# Fitting an antibody to a charged helical surface

How can an antibody grip a surface where acidic and basic side chains lie among oily ones? Burying a charge strips away its water, so the binder must offer a polar partner in return while still covering the hydrophobic groups nearby. That was the problem posed by a helical site on the UPF0342 protein EDD71_105161 from Clostridiaceae.

Target sequence: MSVYDKAHELARALKVAPEVVEYKRALDKIKANEKNKKMVDDFRNKQIEMYKLKMEGKEPSKEQMDAINNLMGIISLNSDIREFLGAEMRFSRLWEDIMKILGDAVDIDLDFGQNK

Starting antibody Fv: VH: EVQLQESGPGLVKPSQSLSLTCTVTGYSKALFIEYNWLRQLPGNKLEWMGYILENGVTNYNPSLKRRISITRDTSKNQFFLQLNSVTTEDTATYYCARSTLKKDFAMDYWGQGTSVTVSS VL: DIQMTQTTSSLSASLGDRVTISCRASQDISNYLNWYQQKPDGTVKLLIYYTDTLDSGVPSRFSGSGSGTDYSLTISNLDQDDIATYFCQQYRDFPYTFGGGTKLEIK

Modelled complex:
Amino acid sequence: MSVYDKAHELARALKVAPEVVEYKRALDKIKANEKNKKMVDDFRNKQIEMYKLKMEGKEPSKEQMDAINNLMGIISLNSDIREFLGAEMRFSRLWEDIMKILGDAVDIDLDFGQNK
Amino acid sequence: EVQLQESGPGLVKPSQSLSLTCTVTGYSKALFIEYNWLRQLPGNKLEWMGYILENGVTNYNPSLKRRISITRDTSKNQFFLQLNSVTTEDTATYYCARSTLKKDFAMDYWGQGTSVTVSS
Amino acid sequence: DIQMTQTTSSLSASLGDRVTISCRASQDISNYLNWYQQKPDGTVKLLIYYTDTLDSGVPSRFSGSGSGTDYSLTISNLDQDDIATYFCQQYRDFPYTFGGGTKLEIK
């Protein structure tokens, strides 16, 4: 049995996994509504901004906090976006678990070239 | 660790208002936090009453919509339940609970519950 | 409102047994179902969310399953600590609604 045979078996299992199926379904609903698509895009951009601040050891400004809180309030009233965010979280957890299993199995120091 | 604690009077007269406080302690960096009120009526009947979000947006059970108000005081890490015009049918154990996107909006932290009797 | 039904209100079983608690929704809830444990002192804990995902710290002897309108909680290798009432809850639609609970006693 080859590594590639097992990789294809994993891919087939992922295709039918509830986390993948529900994420695709929820994403399709979001894409079908331009207003919802824009709100999800805006929320993702704000998440990226918050992550960047955390990596730099900085705190968000009052304006940044107000903006994300306002957006979260609007999003929380939209059932399709709530469903999408939940589906995305469940998919991300599955993906992280798979990446951890693979990473643990190979046990290679993949950051050896970054000590510059 | 996040902890929730209900407080308020245990006895309320019919036609008056029921007022309860939930105090939240412990820190959590989470988005999409919902602060819920629930009650357990006689016969193990759990009822979700509603929630309030970090930004003050509320969502109420339609069965209570005309009587319920949920508010919060961010400076004290507290949120409040007010239920107007109570009857003996509002006798229950009241719970506050937190839910977040991280747990798919499941209520992962609950208070201990506080018993409220509506009686003359 | 979506009605949640737990037809068994009380179960009695022995230590080490395997029990299954059933929950039925009045319409399809698309796996948006949680399980909670209420101890005799009234404290409530989340066990399982989204049908089959165990909450942090929940023993693996708890498991959830189901789809559509029919869901179940399975508790394997029953322990004294499992004496409690178990509630299902749907979150497909507002208002959130709960089953009537299943009280588990160990004889």
């Amino acid at each position: 049995m080859s590594v590639y045979d097992k990789a294809h078996e994993l891919a087939r299992a992922l295709k039918v996994a509830p986390e993948v199926v529900e994420y695709k379904r929820a994403l399709d609903k979001i894409k079908a509504n331009e207003k919802n698509k824009k709100m999800v895009d805006d929320f993702r951009n704000k998440q990226i901004e918050m992550y960047k601040l955390k990596m730099e050891g900085k705190e968000p400004s009052k304006e940044q906090m107000d903006a994300i809180n306002n957006l979260m309030g609007i999003i929380s009233l939209n059932s399709d976006i709530r469903e999408f965010l939940g589906a995305e979280m469940r998919f991300s957890r599955l993906w992280e678990d798979i990446m951890k299993i693979l990473g643990d199995a190979v046990d290679i120091d993949l950051d050896f070239g970054q000590n510059k | 660790e996040v902890q929730l604690q209900e407080s308020g009077p245990g006895l309320v007269k019919p036609s008056q208002s029921l007022s309860l406080t939930c105090t939240v302690t412990g820190y959590s960096k989470a988005l999409f936090i919902e602060y819920n009120w629930l009650r357990q009526l006689p016969g193990n009947k759990l009822e979700w009453m509603g929630y309030i979000l970090e930004n003050g947006v509320t969502n109420y059970n339609p069965s209570l919509k005309r009587r319920i108000s949920i508010t919060r005081d961010t400076s004290k890490n507290q949120f409040f339940l007010q239920l107007n015009s109570v009857t003996t049918e509002d006798t229950a154990t009241y719970y506050c609970a937190r839910s977040t996107l991280k747990k798919d909006f499941a209520m992962d932290y609950w208070g201990q519950g506080t018993s409220v009797t509506v009686s003359s | 409102d979506i009605q949640m039904t737990q037809t068994t209100s009380s179960l009695s079983a022995s230590l080490g047994d395997r029990v299954t608690i059933s929950c039925r929704a009045s319409q399809d809830i698309s796996n948006y179902l949680n399980w909670y444990q209420q101890k005799p002192d009234g404290t409530v804990k989340l066990l399982i969310y989204y049908t089959d995902t165990l909450d942090s710290g929940v023993p693996s002897r708890f498991s959830g399953s189901g789809s559509g309108t029919d869901y179940s909680l399975t508790i394997s290798n029953l322990d004294q600590d499992d004496i409690a009432t178990y509630f299902c809850q749907q979150y497909r639609d507002f208002p959130y609604t709960f089953g009537g609970g299943t009280k588990l006693e160990i004889k």

All structures were modelled, and every verdict on binding came from a computed assessment of the interface, not from a measurement. Each step was built on and compared with the best design so far, called the reference. Numbering is sequential along each chain, and antibody residues are marked heavy or light.

## 1. Light position 53

The first substitution was T to Y at light position 53, in CDR-L2, where the threonine had no steady contact with the target.

Predicted binding was greatly improved, and this design became the reference. The tyrosine hydrogen-bonded to target E19 and packed against E19, R90 and R93. It probably spanned a gap that threonine could not, offering a hydroxyl to the acid and a flat ring to the arginines.

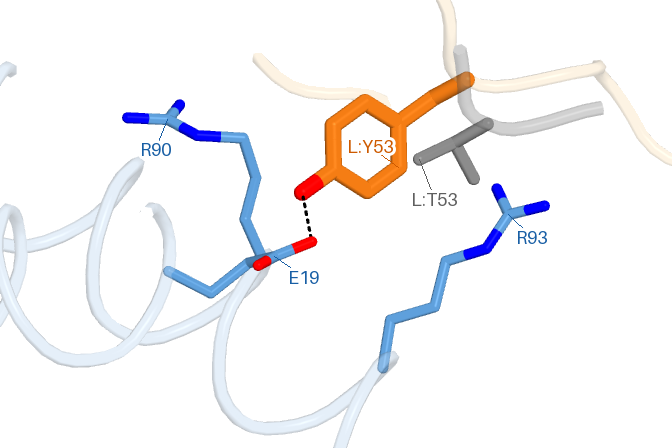
Light T to Y at position 53 beside target E19, R90 and R93, with the old side chain gray, the new one orange and target residues blue. Dashes in these pictures mark polar contacts in a single prediction; the text counts only contacts that most of the models share.

## 2. Heavy positions 54, 102 and 105

This step combined E to D at heavy position 54, K to D at heavy 102 and F to W at heavy 105. The glutamate had rested on target N69, the lysine had grazed M89, and the phenylalanine had lain against R82.

The variant was predicted to bind more weakly. Heavy W105 kept the packing and added a hydrogen bond to the backbone of target R82, while heavy D102 still only grazed M89. The shorter heavy D54 lost target N69, and heavy L31, F32 and N55 also shed contacts. That loosening may have outweighed the new bond.

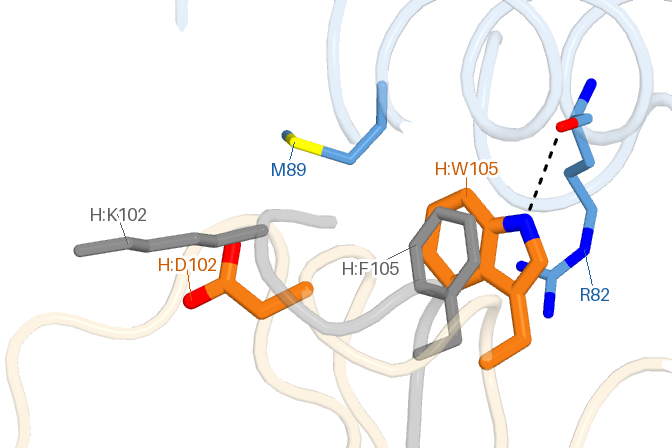
Heavy F to W at position 105 and K to D at position 102, with target R82 and M89.

## 3. Heavy position 53, light positions 49 and 54

Next came L to W at heavy position 53, Y to H at light 49 and L to F at light 54. The heavy leucine had brushed target G73 and S76. Both light residues had hydrogen-bonded to target R93, the leucine through a backbone bond.

The combination was computed to be strongly unfavorable. The tryptophan packed on target S76 and R82, but neither new light residue held a steady contact, and light Y50 lost its hydrogen bond to target E22. Disruption around CDR-L2 was a plausible cause, though the bulky tryptophan could also have contributed.

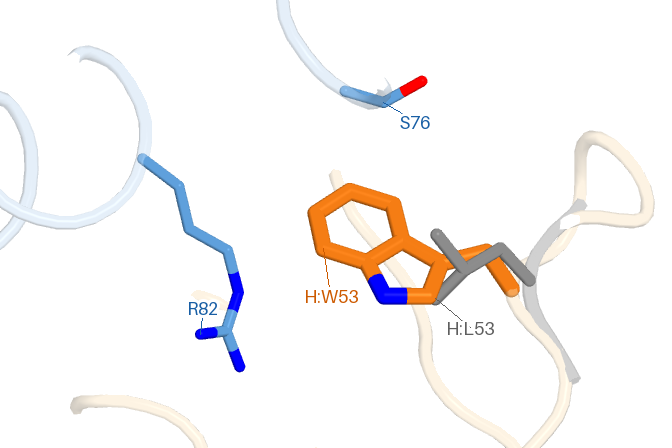
Heavy L to W at position 53 near target S76 and R82, with the old binder laid onto the new pose.

## 4. Heavy position 55, light position 94

The substitutions were N to Q at heavy position 55 and F to M at light 94. The asparagine had packed against target N69 and N70, while the phenylalanine had only skimmed R82.

Predicted binding was reduced. The longer glutamine kept target N69 but traded N70 for M72, and the methionine remained marginal at R82. These small shifts did not clearly explain the loss.

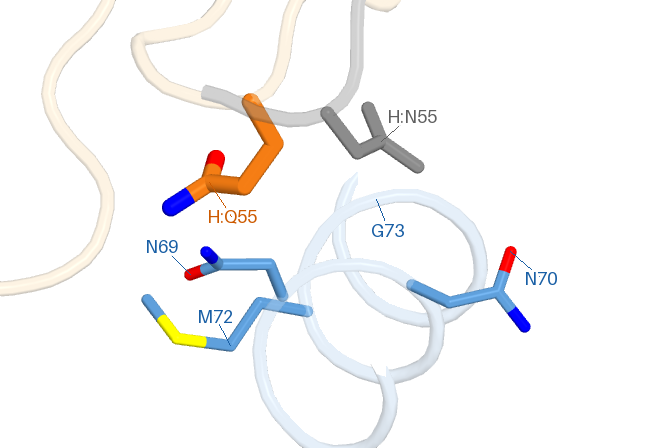
Heavy N to Q at position 55, with target N69, N70, M72 and G73.

## 5. Heavy position 55, light positions 53 and 96

Here N to S at heavy position 55 accompanied Y to E at light 53 and Y to H at light 96. The asparagine had touched target N69 and N70, light Y53 had engaged target E19, R90 and R93, and light Y96 had hydrogen-bonded to target R82.

This design was predicted to bind far more weakly. The serine retained only target N69, the histidine lost the bond to R82, and the glutamate found no steady partner. An acid might seem suited to the nearby arginines, but it lacked the ring and may have been repelled by target E19.

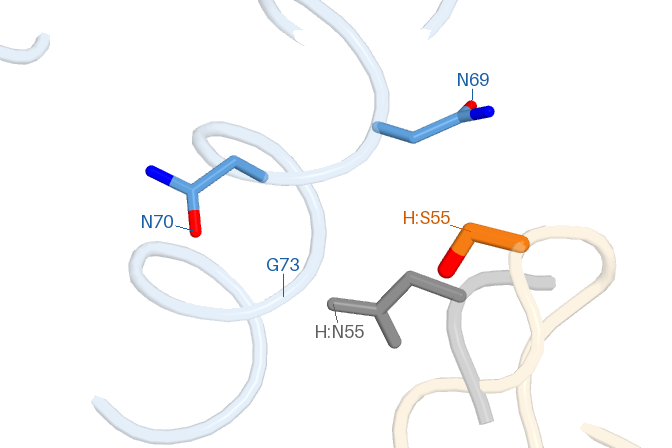
Heavy N to S at position 55, with target N69, N70 and G73.

## 6. Light positions 31 and 32

CDR-L1 received N to K at light position 31 and Y to Q at light 32. The asparagine had made no lasting contact, and the tyrosine had just reached target E83.

The pair was computed to be favorable and was carried forward in the new reference. The lysine formed a salt bridge with target E22, and the glutamine settled against E83. Across the interface, heavy Y51, L53 and N59 gained contacts with target S76 or L77. Charge pairing likely helped, but neither substitution was tested alone.

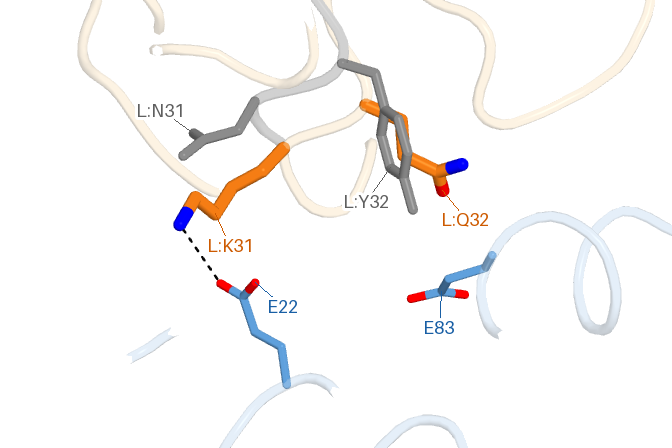
Light N to K at position 31 and Y to Q at position 32, with target E22 and E83.

## 7. Light position 93

The lone substitution was D to S at light position 93, in CDR-L3, where the aspartate had lightly touched target S79.

Predicted binding was essentially unchanged, so the reference stayed. The serine made the same glancing contact, suggesting that the negative charge mattered little here.

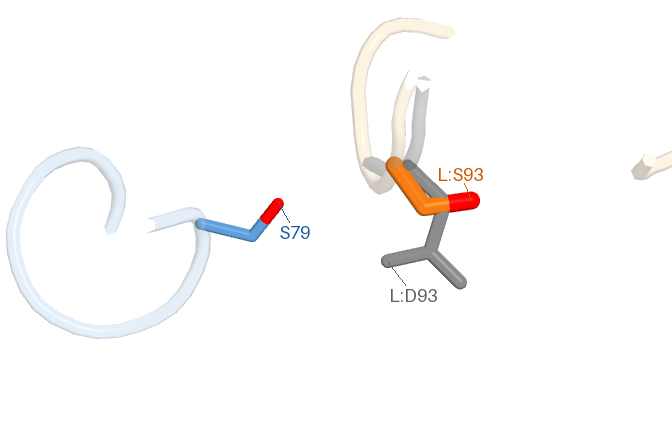
Light D to S at position 93 beside target S79.

## 8. Heavy positions 31 and 51, light position 50

This step made L to M at heavy position 31, Y to D at heavy 51 and Y to V at light 50. The leucine had brushed target Q47 and M72. Heavy Y51 had hydrogen-bonded to the backbone of target S76, and light Y50 had both packed against and hydrogen-bonded to target E22 and R90.

Together they were computed to be unfavorable. The methionine grazed target M72, the aspartate had no steady contact, and the valine kept only the packing on R90. Both tyrosines had given way to short side chains, which probably could not reach as much of the surface.

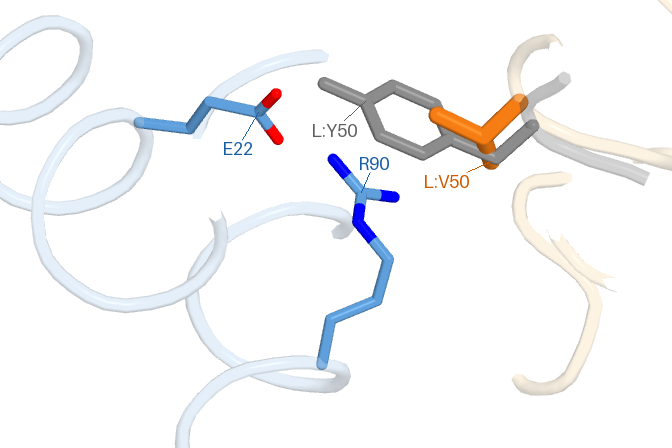
Light Y to V at position 50, with target E22 and R90.

## 9. Light positions 31, 53 and 94

The light chain took K to Y at position 31, Y to N at 53 and F to I at 94. The lysine had paired with target E22, the tyrosine had bonded to E19 and covered R90, and the phenylalanine now lay against L77 and R82.

Predicted binding fell sharply. Light Y31 scarcely met target E22, light N53 scarcely met target R90, and light I94 had no steady contact. Losing a charge pair along with aromatic packing likely explained the drop.

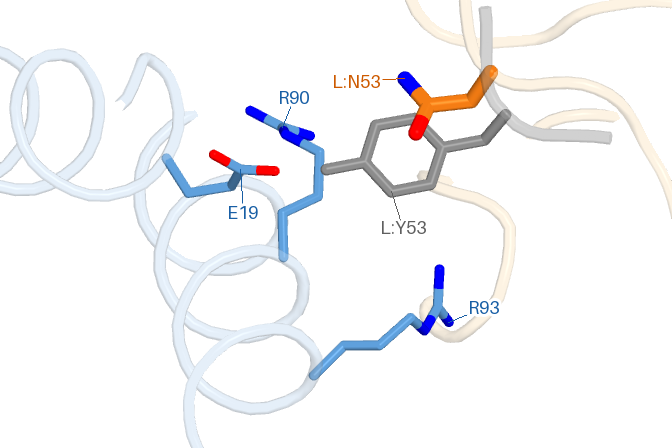
Light Y to N at position 53, with target E19, R90 and R93.

## 10. Heavy positions 104 and 105

In CDR-H3, D to Q at heavy position 104 was paired with F to Y at heavy 105. The aspartate had formed a salt bridge with target R90, and the phenylalanine had packed on R82.

The pair was computed to be about neutral and was not kept. The glutamine packed against target G86 and R90, hydrogen-bonding to R90 and the G86 backbone. The tyrosine stayed on target R82 and bonded to its backbone. These neutral interactions may have offset the missing salt bridge.

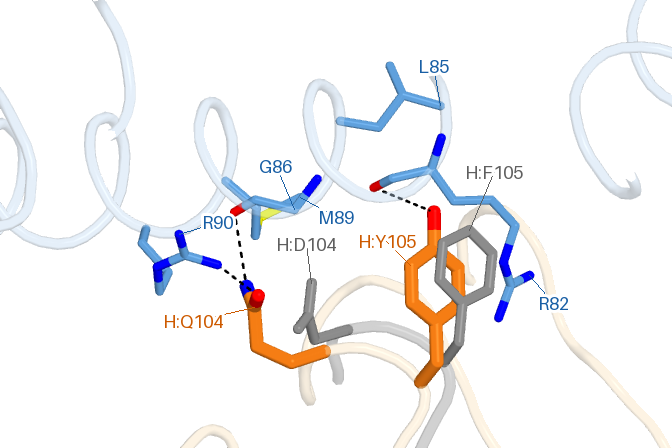
Heavy D to Q at position 104 and F to Y at position 105, with target R82, G86 and R90.

## 11. Heavy position 104, light positions 50 and 53

The substitutions were D to T at heavy position 104, Y to I at light 50 and Y to L at light 53. All the old residues had contacted target R90, and the tyrosines had also hydrogen-bonded to E22 and E19, respectively.

Predicted binding was greatly reduced. The complex could not be modelled with confidence, so no new contacts could be assigned. Aliphatic replacements for the tyrosines may have left this charged patch short of polar partners.

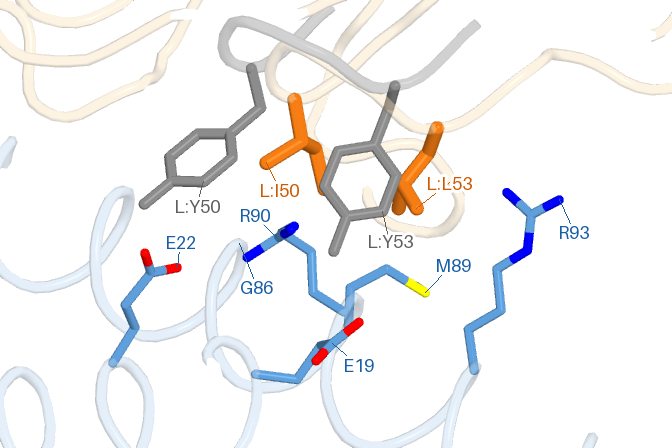
Light Y to I at position 50 and Y to L at position 53, with target E19, E22, R90 and R93.

## 12. Heavy position 102

K to D at heavy position 102 returned, this time alone. The lysine had only grazed target M89.

Predicted binding held about level, and the reference was retained. The aspartate made no steady contact, so this position appeared indifferent to charge reversal. That hinted that the other substitutions had caused the loss in step 2, although the reference had since changed.

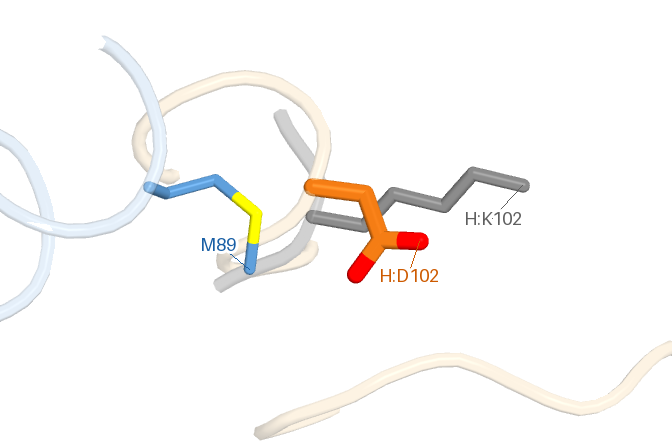
Heavy K to D at position 102 near target M89.

## 13. Heavy positions 51 and 106, light position 49

This step joined Y to W at heavy position 51, A to G at heavy 106 and Y to R at light framework position 49. Heavy Y51 had hydrogen-bonded to the backbone of target S76, light Y49 had bonded to target R93, and the alanine had no steady contact.

The design was predicted to bind more tightly and became the reference. The tryptophan packed across target S76 and L77, the glycine made no steady contact, and the arginine brushed M89. Broader hydrophobic coverage plausibly repaid the lost hydrogen bonds, though the tryptophan's share was not isolated.

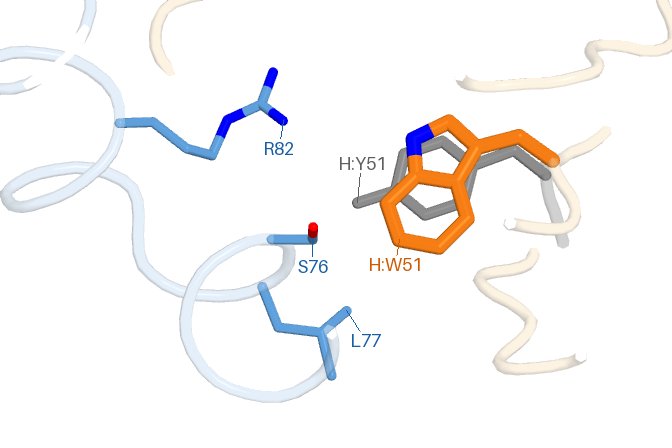
Heavy Y to W at position 51, with target S76, L77 and R82.

## 14. Heavy positions 101 and 105

CDR-H3 received L to V at heavy position 101 and F to D at heavy 105. The leucine had packed on target L85, and the phenylalanine on R82.

Predicted binding was reduced. The valine touched target R82 and L85, and the aspartate formed a salt bridge with R82. That arginine already had an acidic partner in heavy E34, so another may not have repaid the lost ring and the cost of shedding water.

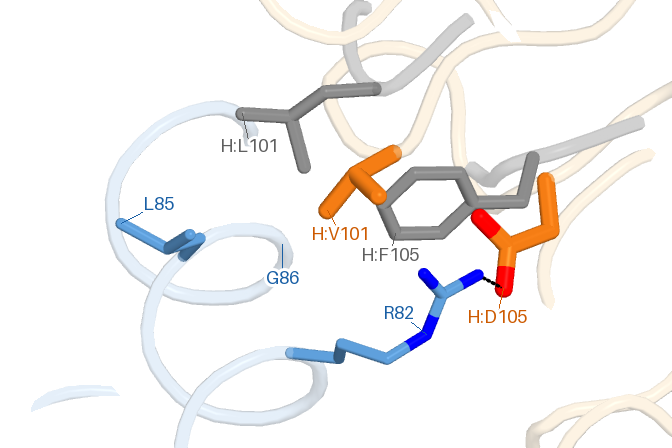
Heavy L to V at position 101 and F to D at position 105, with target R82, L85 and G86.

## What the target wants

The best design came from step 13 and carried the substitutions of steps 1, 6 and 13. It was predicted to bind far more tightly than the start, with a confidently modelled interface.

Final antibody Fv: VH: EVQLQESGPGLVKPSQSLSLTCTVTGYSKALFIEYNWLRQLPGNKLEWMGWILENGVTNYNPSLKRRISITRDTSKNQFFLQLNSVTTEDTATYYCARSTLKKDFGMDYWGQGTSVTVSS VL: DIQMTQTTSSLSASLGDRVTISCRASQDISKQLNWYQQKPDGTVKLLIRYTDYLDSGVPSRFSGSGSGTDYSLTISNLDQDDIATYFCQQYRDFPYTFGGGTKLEIK

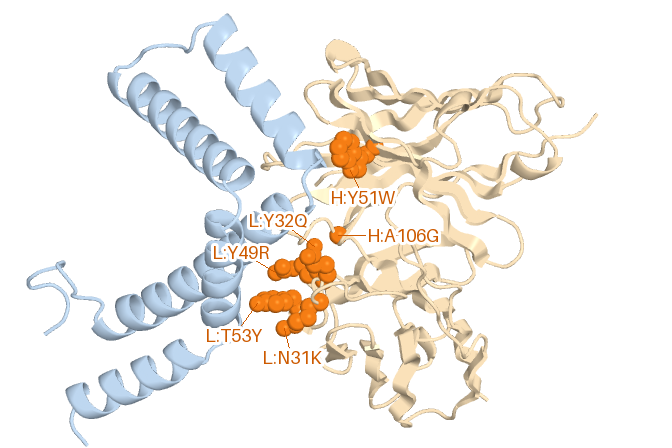
The final complex, with the target pale blue, the binder pale orange and side chains that differ from the start as orange spheres.

At the charged patch of target E19, E22 and R90, the predictions favor tyrosines at light 50 and 53, which can pack and hydrogen-bond at once. Light Y53 was the only gain traced to a single substitution. The favored design also paired target E22 with light K31 and target R90 with heavy D104, though glutamine at heavy 104 was tolerated alongside heavy Y105.

Around target R82, the predictions favor keeping the acid of heavy E34, the hydroxyl of light Y96 and rings at heavy 105 and light 94. The oily patches were covered by heavy W51 on target L77, heavy L101 on target L85, and heavy F32 on target F43, M72, I75 and L85. Heavy E34 and F32 were never varied, so their roles rest on modelled contacts alone.

Light 93 and heavy 102 each tolerated a change of charge. What the predictions discourage is trading contacting aromatic rings for smaller or aliphatic side chains, even for a new salt bridge, although all such evidence came from combined substitutions.